Engineer: The target is the ribosomal processing cysteine protease Prp, from a Clostridiales bacterium.

Target sequence: MTKIKIFKNCDNIVGVECSGHTGYSNLGNDILCASLSSIVQACYLGLTRVLNIDAKLKRLDDDGYIKFELPKNIDETKLNQSQILFETLVESIKDLCKGYSKYISMEVIE

Starting binder sequence: SSLYDRLSEAFDKNLPEDLDDDEEAYEKALELVDELAPDFPDKVKRALAFIFGHVFYARYLLDKEAQ

This is the structural model for those sequences.
Amino acid sequence: MTKIKIFKNCDNIVGVECSGHTGYSNLGNDILCASLSSIVQACYLGLTRVLNIDAKLKRLDDDGYIKFELPKNIDETKLNQSQILFETLVESIKDLCKGYSKYISMEVIE
Amino acid sequence: SSLYDRLSEAFDKNLPEDLDDDEEAYEKALELVDELAPDFPDKVKRALAFIFGHVFYARYLLDKEAQ
């Protein structure tokens, strides 16, 4: 099972952590796991490469672990833009969970 | 309906039978984002298209596997 944690502060999403493998199929052929990883990484790249937000990344490939967080001193315009990306990520994961709930769980951490 | 729901529906109606890669899905996603959220700043639309391109490609691959 992949576990996704959405970190919130004062009603804003400030970080995402994704850990573990879905167990949907064999490693290397698990398109659900690969797809989820791709979507999560696309959010990080949208923040850093497109919106120019200096999000902090932690990655442990052996464990299927990725975490990224917004910088503490983010300005309000970039914070608001990041919420559009984070909310899109959350909705897409919810949609995937409807068909694959045995393999993906998501919780909000305040 | 939410922007996600509108984009998802529009993508389903316009999905080519075959997608070669996630870059093709991104280009389609950008067209739809520009149509459905024209008032967003260009950077925000590109960032959304980046995410939606990966979402659409993932859905396409999962649908092909499920057949």
């Amino acid at each position: 099972m992949t576990k996704i944690k959405i970190f919130k502060n004062c009603d804003n999403i400030v970080g995402v952590e994704c850990s573990g493998h879905t167990g949907y199929s064999n490693l290397g052929n698990d398109i659900l796991c690969a797809s989820l990883s791709s979507i999560v990484q696309a959010c990080y790249l949208g923040l850093t490469r497109v919106l120019n937000i200096d999000a902090k990344l932690k990655r442990l490939d052996d464990d299927g672990y990725i975490k990224f967080e917004l910088p503490k001193n983010i300005d309000e315009t970039k914070l608001n833009q990041s919420q559009i990306l984070f909310e899109t990520l959350v909705e897409s994961i919810k949609d995937l969970c409807k068909g694959y709930s045995k393999y993906i769980s998501m919780e909000v951490i305040e | 309906s939410s922007l996600y729901d509108r984009l998802s529906e529009a993508f389903d109606k316009n999905l080519p039978e075959d997608l070669d890669d996630d870059e093709e899905a991104y280009e389609k996603a950008l067209e739809l984002v520009d149509e459905l959220a024209p008032d967003f700043p260009d950077k925000v639309k590109r960032a959304l298209a980046f995410i939606f391109g990966h979402v659409f490609y993932a859905r396409y691959l999962l649908d092909k596997e499920a057949q």

Analyst: All structures and binding outcomes here are computed predictions, and none is an experimental measurement.

Engineer: Do Tyr4 to His, Ile51 to Asn and Leu62 to Met in the binder add affinity?

Analyst: No, predicted affinity falls, and the variant cannot be placed reliably. Originally, Tyr4 in helix 1 hydrogen-bonds to target Asp95. In helix 3, Ile51 meets target Cys43, Leu85 and Thr88, and Leu62 meets target Ile31, Leu32 and Tyr100. Burying polar Asn may be costly, but the edits cannot be separated. The start remains the reference.

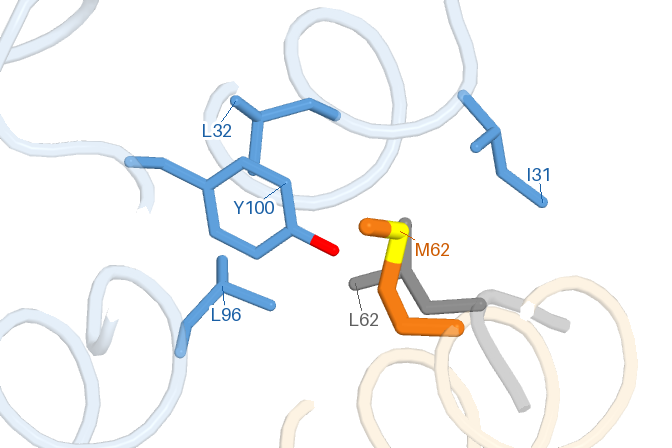
Binder Leu62 to Met near target Ile31, Leu32 and Tyr100, with the old side chain gray, the new one orange and target residues blue. Only one of the repeated predictions is pictured each time, with dashes for its possible hydrogen bonds; the description keeps to bonds found in a majority of the models.

Engineer: Good or bad for binding: Phe40 to Asp with Leu62 to Phe?

Analyst: Bad, by prediction, with no dependable pose. Phe40, in a binder loop, covers target Ile84, a greasy surface ill suited to charged Asp. Phe62 could also crowd the target around Ile31.

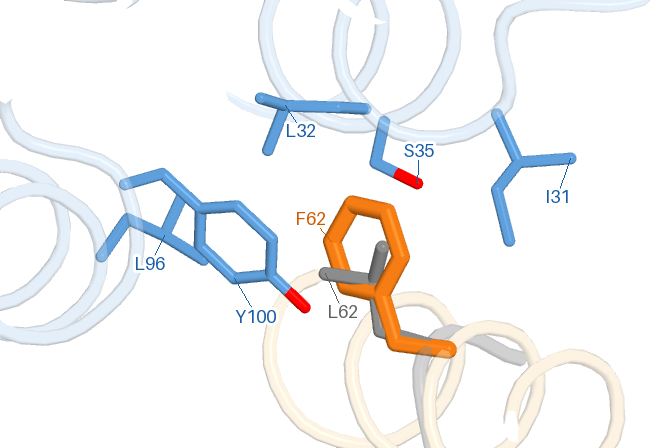
Binder Leu62 to Phe, overlaid on the earlier pose, near target Ile31, Leu32 and Tyr100.

Engineer: Could Phe50 to Leu weaken the interaction?

Analyst: Unlikely; it should strengthen it greatly, and this becomes the reference. In helix 3, Phe50 touches target Leu45, while Leu reaches Ala42 too. Binder Arg59 gains a salt bridge to target Asp95 and binder Glu65 a hydrogen bond to target Tyr24, though binder His54 loses its bond to target Ser38. The smaller side chain may let the whole helix settle better.

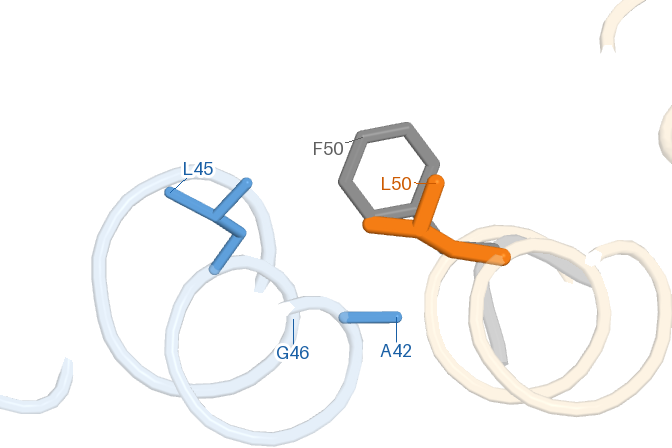
Binder Phe50 to Leu beside target Ala42, Leu45 and Gly46.

Engineer: Is affinity gained with Tyr4 to Glu, Leu48 to His and Ala58 to Gln?

Analyst: No, predicted affinity drops sharply, and the binding position is uncertain. Glu would bring negative charge toward target Glu91 and Asp95. In helix 3, His replaces a hydrophobic contact with target Ile84, Leu85 and Thr88, and Gln adds bulk where Ala sits against target Ser35. Any could contribute.

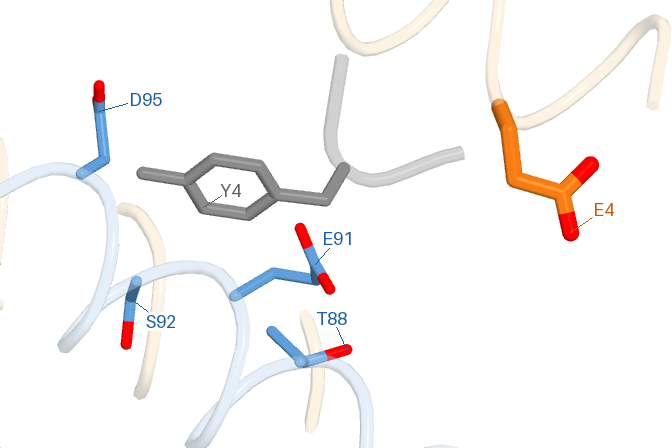
Binder Tyr4 to Glu, overlaid on the earlier pose, near target Glu91, Ser92 and Asp95.

Engineer: Good or bad: Ile51 to Trp, His54 to Leu and Ala58 to Met?

Analyst: Very bad in the prediction, which finds no convincing arrangement. All lie on helix 3's contact face, with His54 against target Ser38, Ile39 and Ala42. Trp and Met may simply be too large where that helix meets the target.

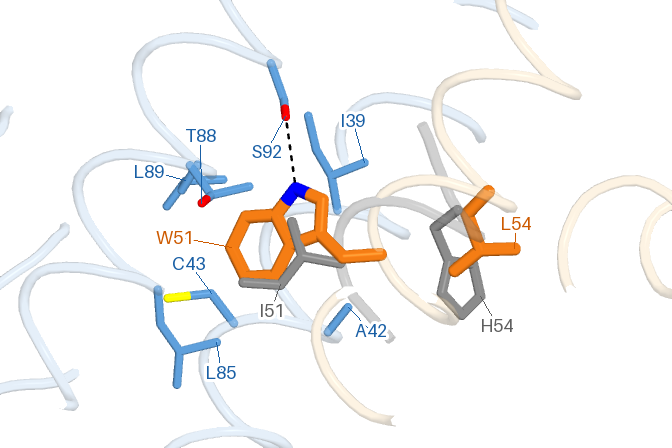
Binder Ile51 to Trp and His54 to Leu near target Ile39, Ala42, Cys43 and Leu85.

Engineer: Could Tyr4 to Leu alone weaken the interaction?

Analyst: Yes, it likely weakens it severely, leaving no trustworthy pose. Tyr lies along target Glu91, Ser92 and Asp95 and hydrogen-bonds to the last. Leu has neither ring nor hydroxyl, so this polar patch apparently needs more than a hydrophobic side chain.

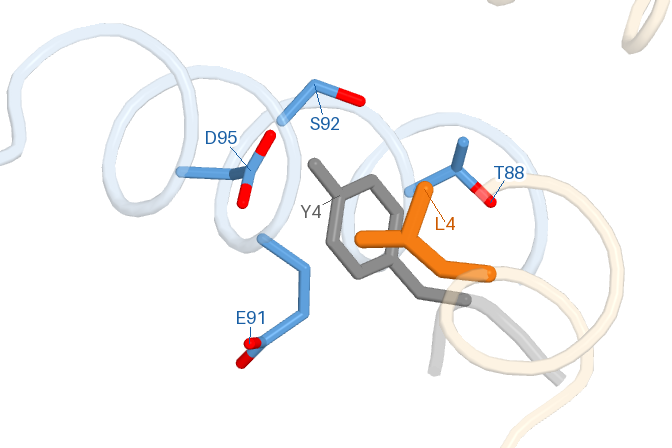
Binder Tyr4 to Leu near target Glu91, Ser92 and Asp95.

Engineer: Do His54 to Lys and Glu65 to Gly raise affinity?

Analyst: No, predicted affinity is about unchanged, so the reference stays. Lys keeps the contacts with target Ser38, Ile39 and Ala42, plausibly through its long carbon chain. Gly, near the end of helix 3, gives up target Tyr24 and Ile31, suggesting those contacts matter little.

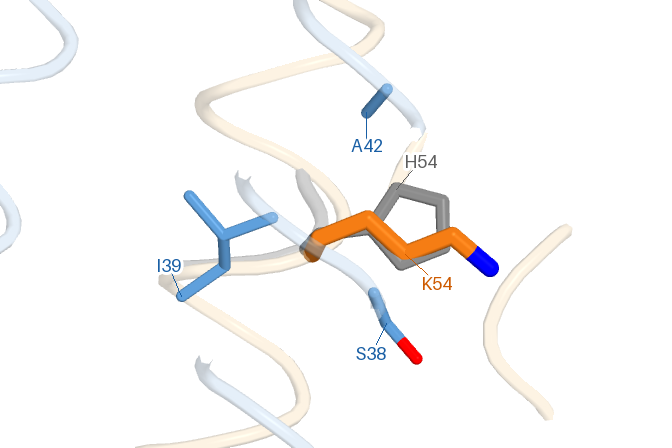
Binder His54 to Lys beside target Ser38, Ile39 and Ala42.

Engineer: Good or bad: Pro41 to Ser, Val44 to Leu and Ile51 to Leu?

Analyst: Good, by prediction, and all three carry forward. Loop position 41 still only grazes target Gln81, and Leu44, early in helix 3, keeps target Gln81 and Ile84. Leu51 trades target Ala42 for Ile39, Thr88 and Leu89 while retaining Cys43 and Leu85. Branching farther from the backbone may fill that pocket better, though no edit is isolated. Binder Leu50 loses target Ala42, and binder Glu65 its hydrogen bond.

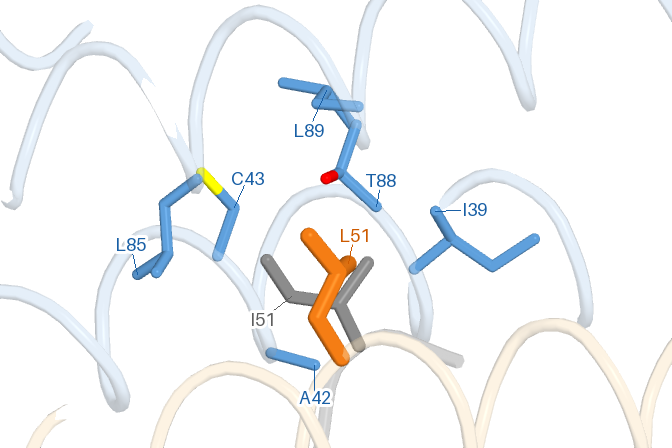
Binder Ile51 to Leu among target Ile39, Cys43, Leu85, Thr88 and Leu89.

Engineer: Could Leu48 to Tyr weaken the interaction?

Analyst: Unlikely; it should stay similar. Tyr keeps target Ile84, loses Leu85 and hydrogen-bonds to Thr88, while binder Phe52 loses its contact with that threonine. The gains and losses may cancel, and the reference keeps Leu48.

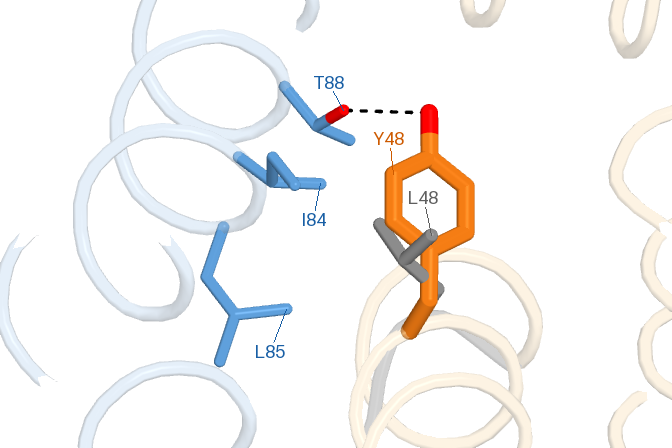
Binder Leu48 to Tyr beside target Ile84, Leu85 and Thr88.

Engineer: Do Leu44 to Val, Leu50 to Phe and Leu51 to Ile improve affinity?

Analyst: No, restoring these starting residues greatly reduces predicted affinity. Val44 loses target Ile84, Ile51 loses target Ile39, Thr88 and Leu89, and binder Arg59's salt bridge disappears. Phe50 does reach target Ala42, so that contact alone probably does not explain the earlier gain with Leu50.

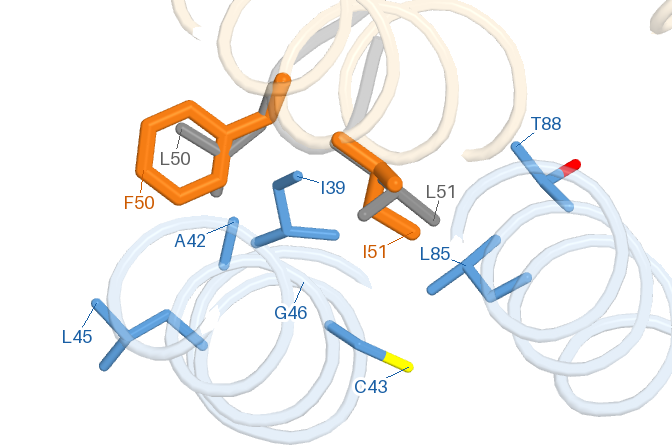
Binder Leu51 to Ile and Leu50 to Phe near target Ala42, Cys43, Leu45 and Leu85.

Engineer: Good or bad: Tyr4 to Phe, Leu44 to Arg and Leu62 to Phe?

Analyst: Very bad, as modelled, and the placement is unreliable. Phe4 lacks the hydroxyl for target Asp95, Arg44 puts charge beside target Ile84, and Phe62 adds bulk near target Leu32. The hydroxyl's own worth remains unresolved.

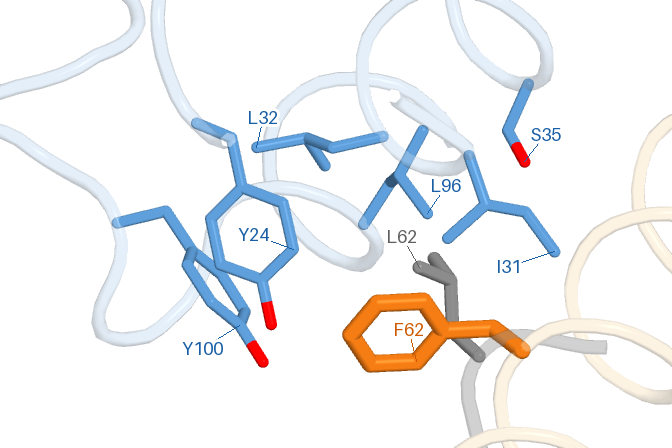
Binder Leu62 to Phe near target Ile31, Leu32, Leu96 and Tyr100.

Engineer: Could Ser8 to Thr with Val55 to Ile weaken the interaction?

Analyst: Unlikely; they should strengthen it, and both join the reference. Position 8, in helix 1, makes no lasting target contact either way. Ile55, in helix 3, touches target Ile39 and Ser92 as Val does, while binder Leu51 shifts from target Leu89 to Ala42. An extra carbon may tighten the fit, but the contacts do not establish which edit helps.

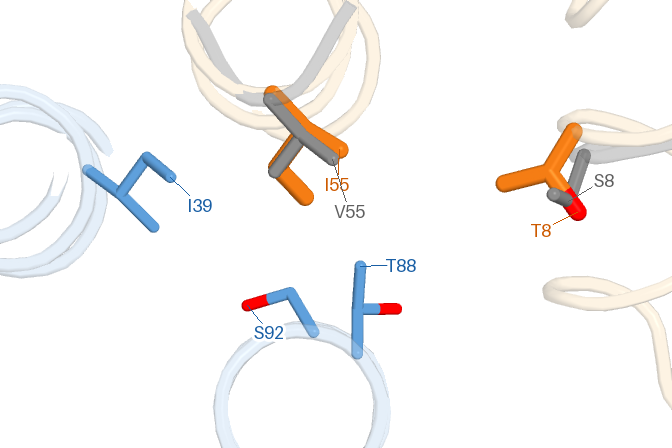
Binder Val55 to Ile and Ser8 to Thr, with target Ile39, Thr88 and Ser92.

Engineer: Is Glu65 to Ala a gain-of-affinity substitution?

Analyst: No, predicted affinity holds about level, and Glu stays. It only brushes target Tyr24 and Ile31, and Ala makes no persistent contact. As with Gly, this end of the helix seems to contribute little.

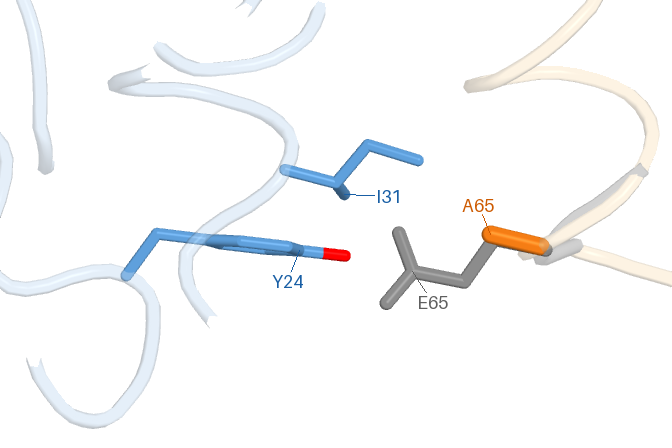
Binder Glu65 to Ala near target Tyr24 and Ile31.

Engineer: Good or bad: Tyr4 to Pro with Leu44 to His?

Analyst: Very bad for predicted binding. Pro touches target Thr88 but abandons Glu91, Ser92 and Asp95, and may disturb helix 1. His44 keeps target Gln81 and swaps Ile84 for the target's Leu51. Binder His54 regains its hydrogen bond to target Ser38 but loses Ile39. Losing Tyr4 could suffice, given the result with Leu there.

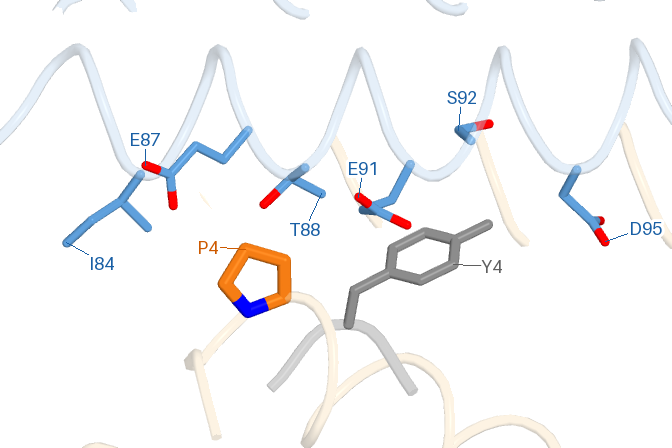
Binder Tyr4 to Pro near target Thr88, Glu91, Ser92 and Asp95.

Engineer: Could Phe40 to Leu, Leu48 to Phe and Leu51 to Phe weaken the interaction?

Analyst: Yes, they likely weaken it greatly. Leu40 hardly reaches target Ile84, although Phe48 keeps its predecessor's contacts and Phe51 adds target Leu89. Binder Lys43 gains contacts, but binder Leu44, Ala47 and Leu50 lose target Gln81, Gly46 and Leu45, respectively. The larger rings may push helix 3 out of position.

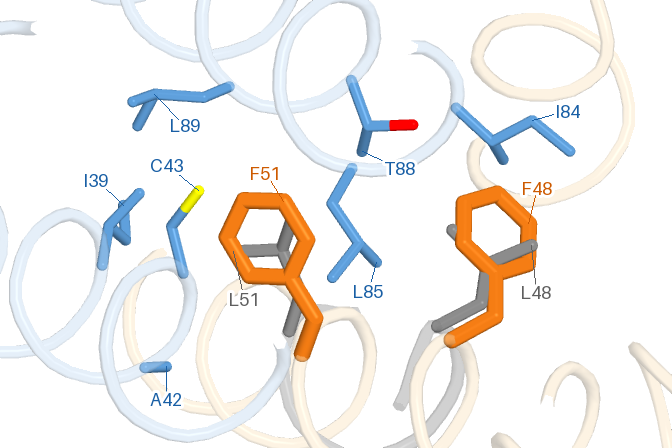
Binder Leu51 to Phe and Leu48 to Phe near target Ile39, Cys43, Ile84, Leu85 and Thr88.

Engineer: Is affinity gained with Lys13 to Arg, Leu36 to Val and Asp42 to Pro?

Analyst: No, predicted affinity is essentially unchanged, and none is kept. They sit in helices 1, 2 and 3, respectively, without stable target contacts before or after. Binder Leu48 loses target Thr88 at little apparent cost.

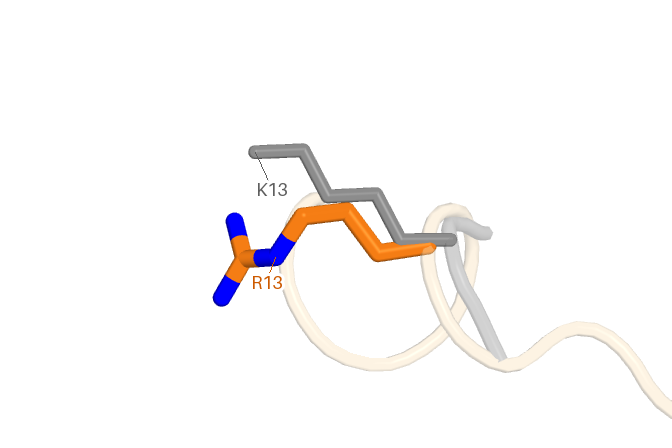
Binder Lys13 to Arg, with no target residue close enough to be drawn.

Engineer: Good or bad: Leu44 to Tyr, Leu50 to Trp and Ile55 to Leu?

Analyst: Very bad, by prediction, with no credible bound structure. Aromatic rings replace leucines against target Gln81, Ile84 and Leu45, and Leu55 changes the shape facing target Ile39. Trouble from Trp50 would fit the preference for Leu over Phe there, but its share is unknown.

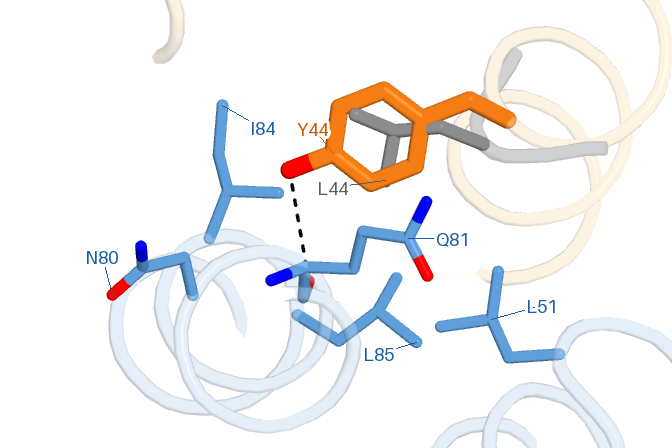
Binder Leu44 to Tyr near target Leu51, Gln81, Ile84 and Leu85.

Engineer: Could Ile55 to His weaken the interaction?

Analyst: Yes, it likely weakens it. His hydrogen-bonds to target Ser92 and touches Asp95 but leaves Ile39, while binder Tyr4 loses Asp95, hydrogen bond included. The new polar contact apparently cannot repay those losses.

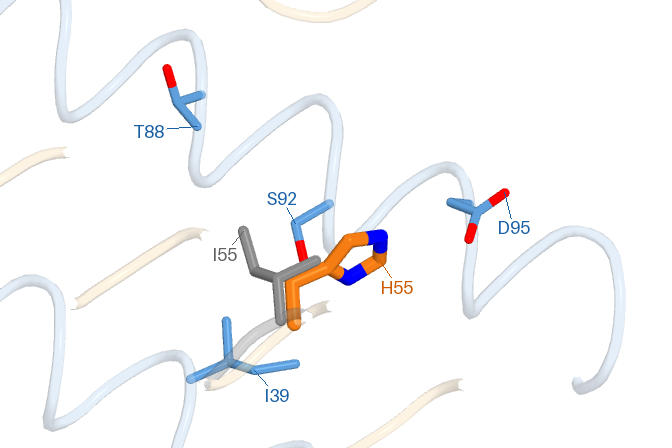
Binder Ile55 to His near target Ile39, Ser92 and Asp95.

Engineer: Which design comes out best overall?

Analyst: The one combining Ser8 to Thr, Pro41 to Ser, Val44 to Leu, Phe50 to Leu, Ile51 to Leu and Val55 to Ile. Its interface is confidently modelled, and its predicted binding is far better than the start's.

Final binder sequence: SSLYDRLTEAFDKNLPEDLDDDEEAYEKALELVDELAPDFSDKLKRALALLFGHIFYARYLLDKEAQ

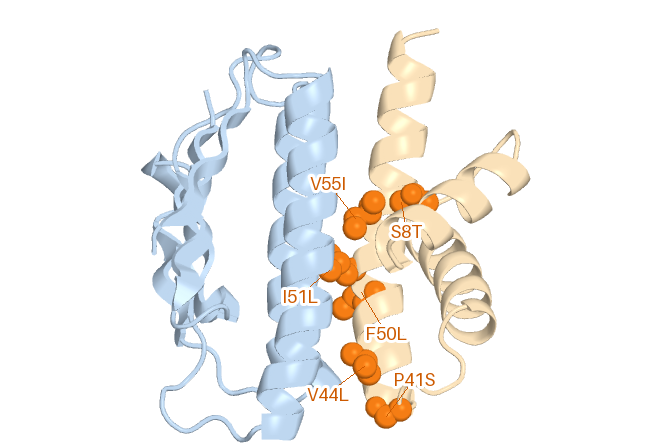
The final complex, with the target pale blue, the binder pale orange and side chains that differ from the start as orange spheres.

Engineer: What does this target want from a binder?

Analyst: The predictions favor a helix presenting medium-sized aliphatic side chains: Leu50 against target Leu45, Leu51 among target Ile39, Ala42, Cys43, Leu85 and Thr88, and Ile55 against target Ile39 and Ser92. Binder Phe40, Leu44 and Leu48 cover target Ile84, while binder Leu61 and Leu62 cover target Ile31. Binder Ala47 and Ala58 probably need to stay small, though 47 is untested. Target Asp95 takes a hydrogen bond from binder Tyr4 and a salt bridge from binder Arg59.

On the binder, position 48 tolerates Tyr, 54 appears to accept Lys, and 65 can shrink. The predictions argue against replacing Tyr4, putting Phe at 50 or putting His at 55. Less certainly, since those edits come in groups, they disfavor large rings or polar side chains at 44 and 51, and Phe at 62.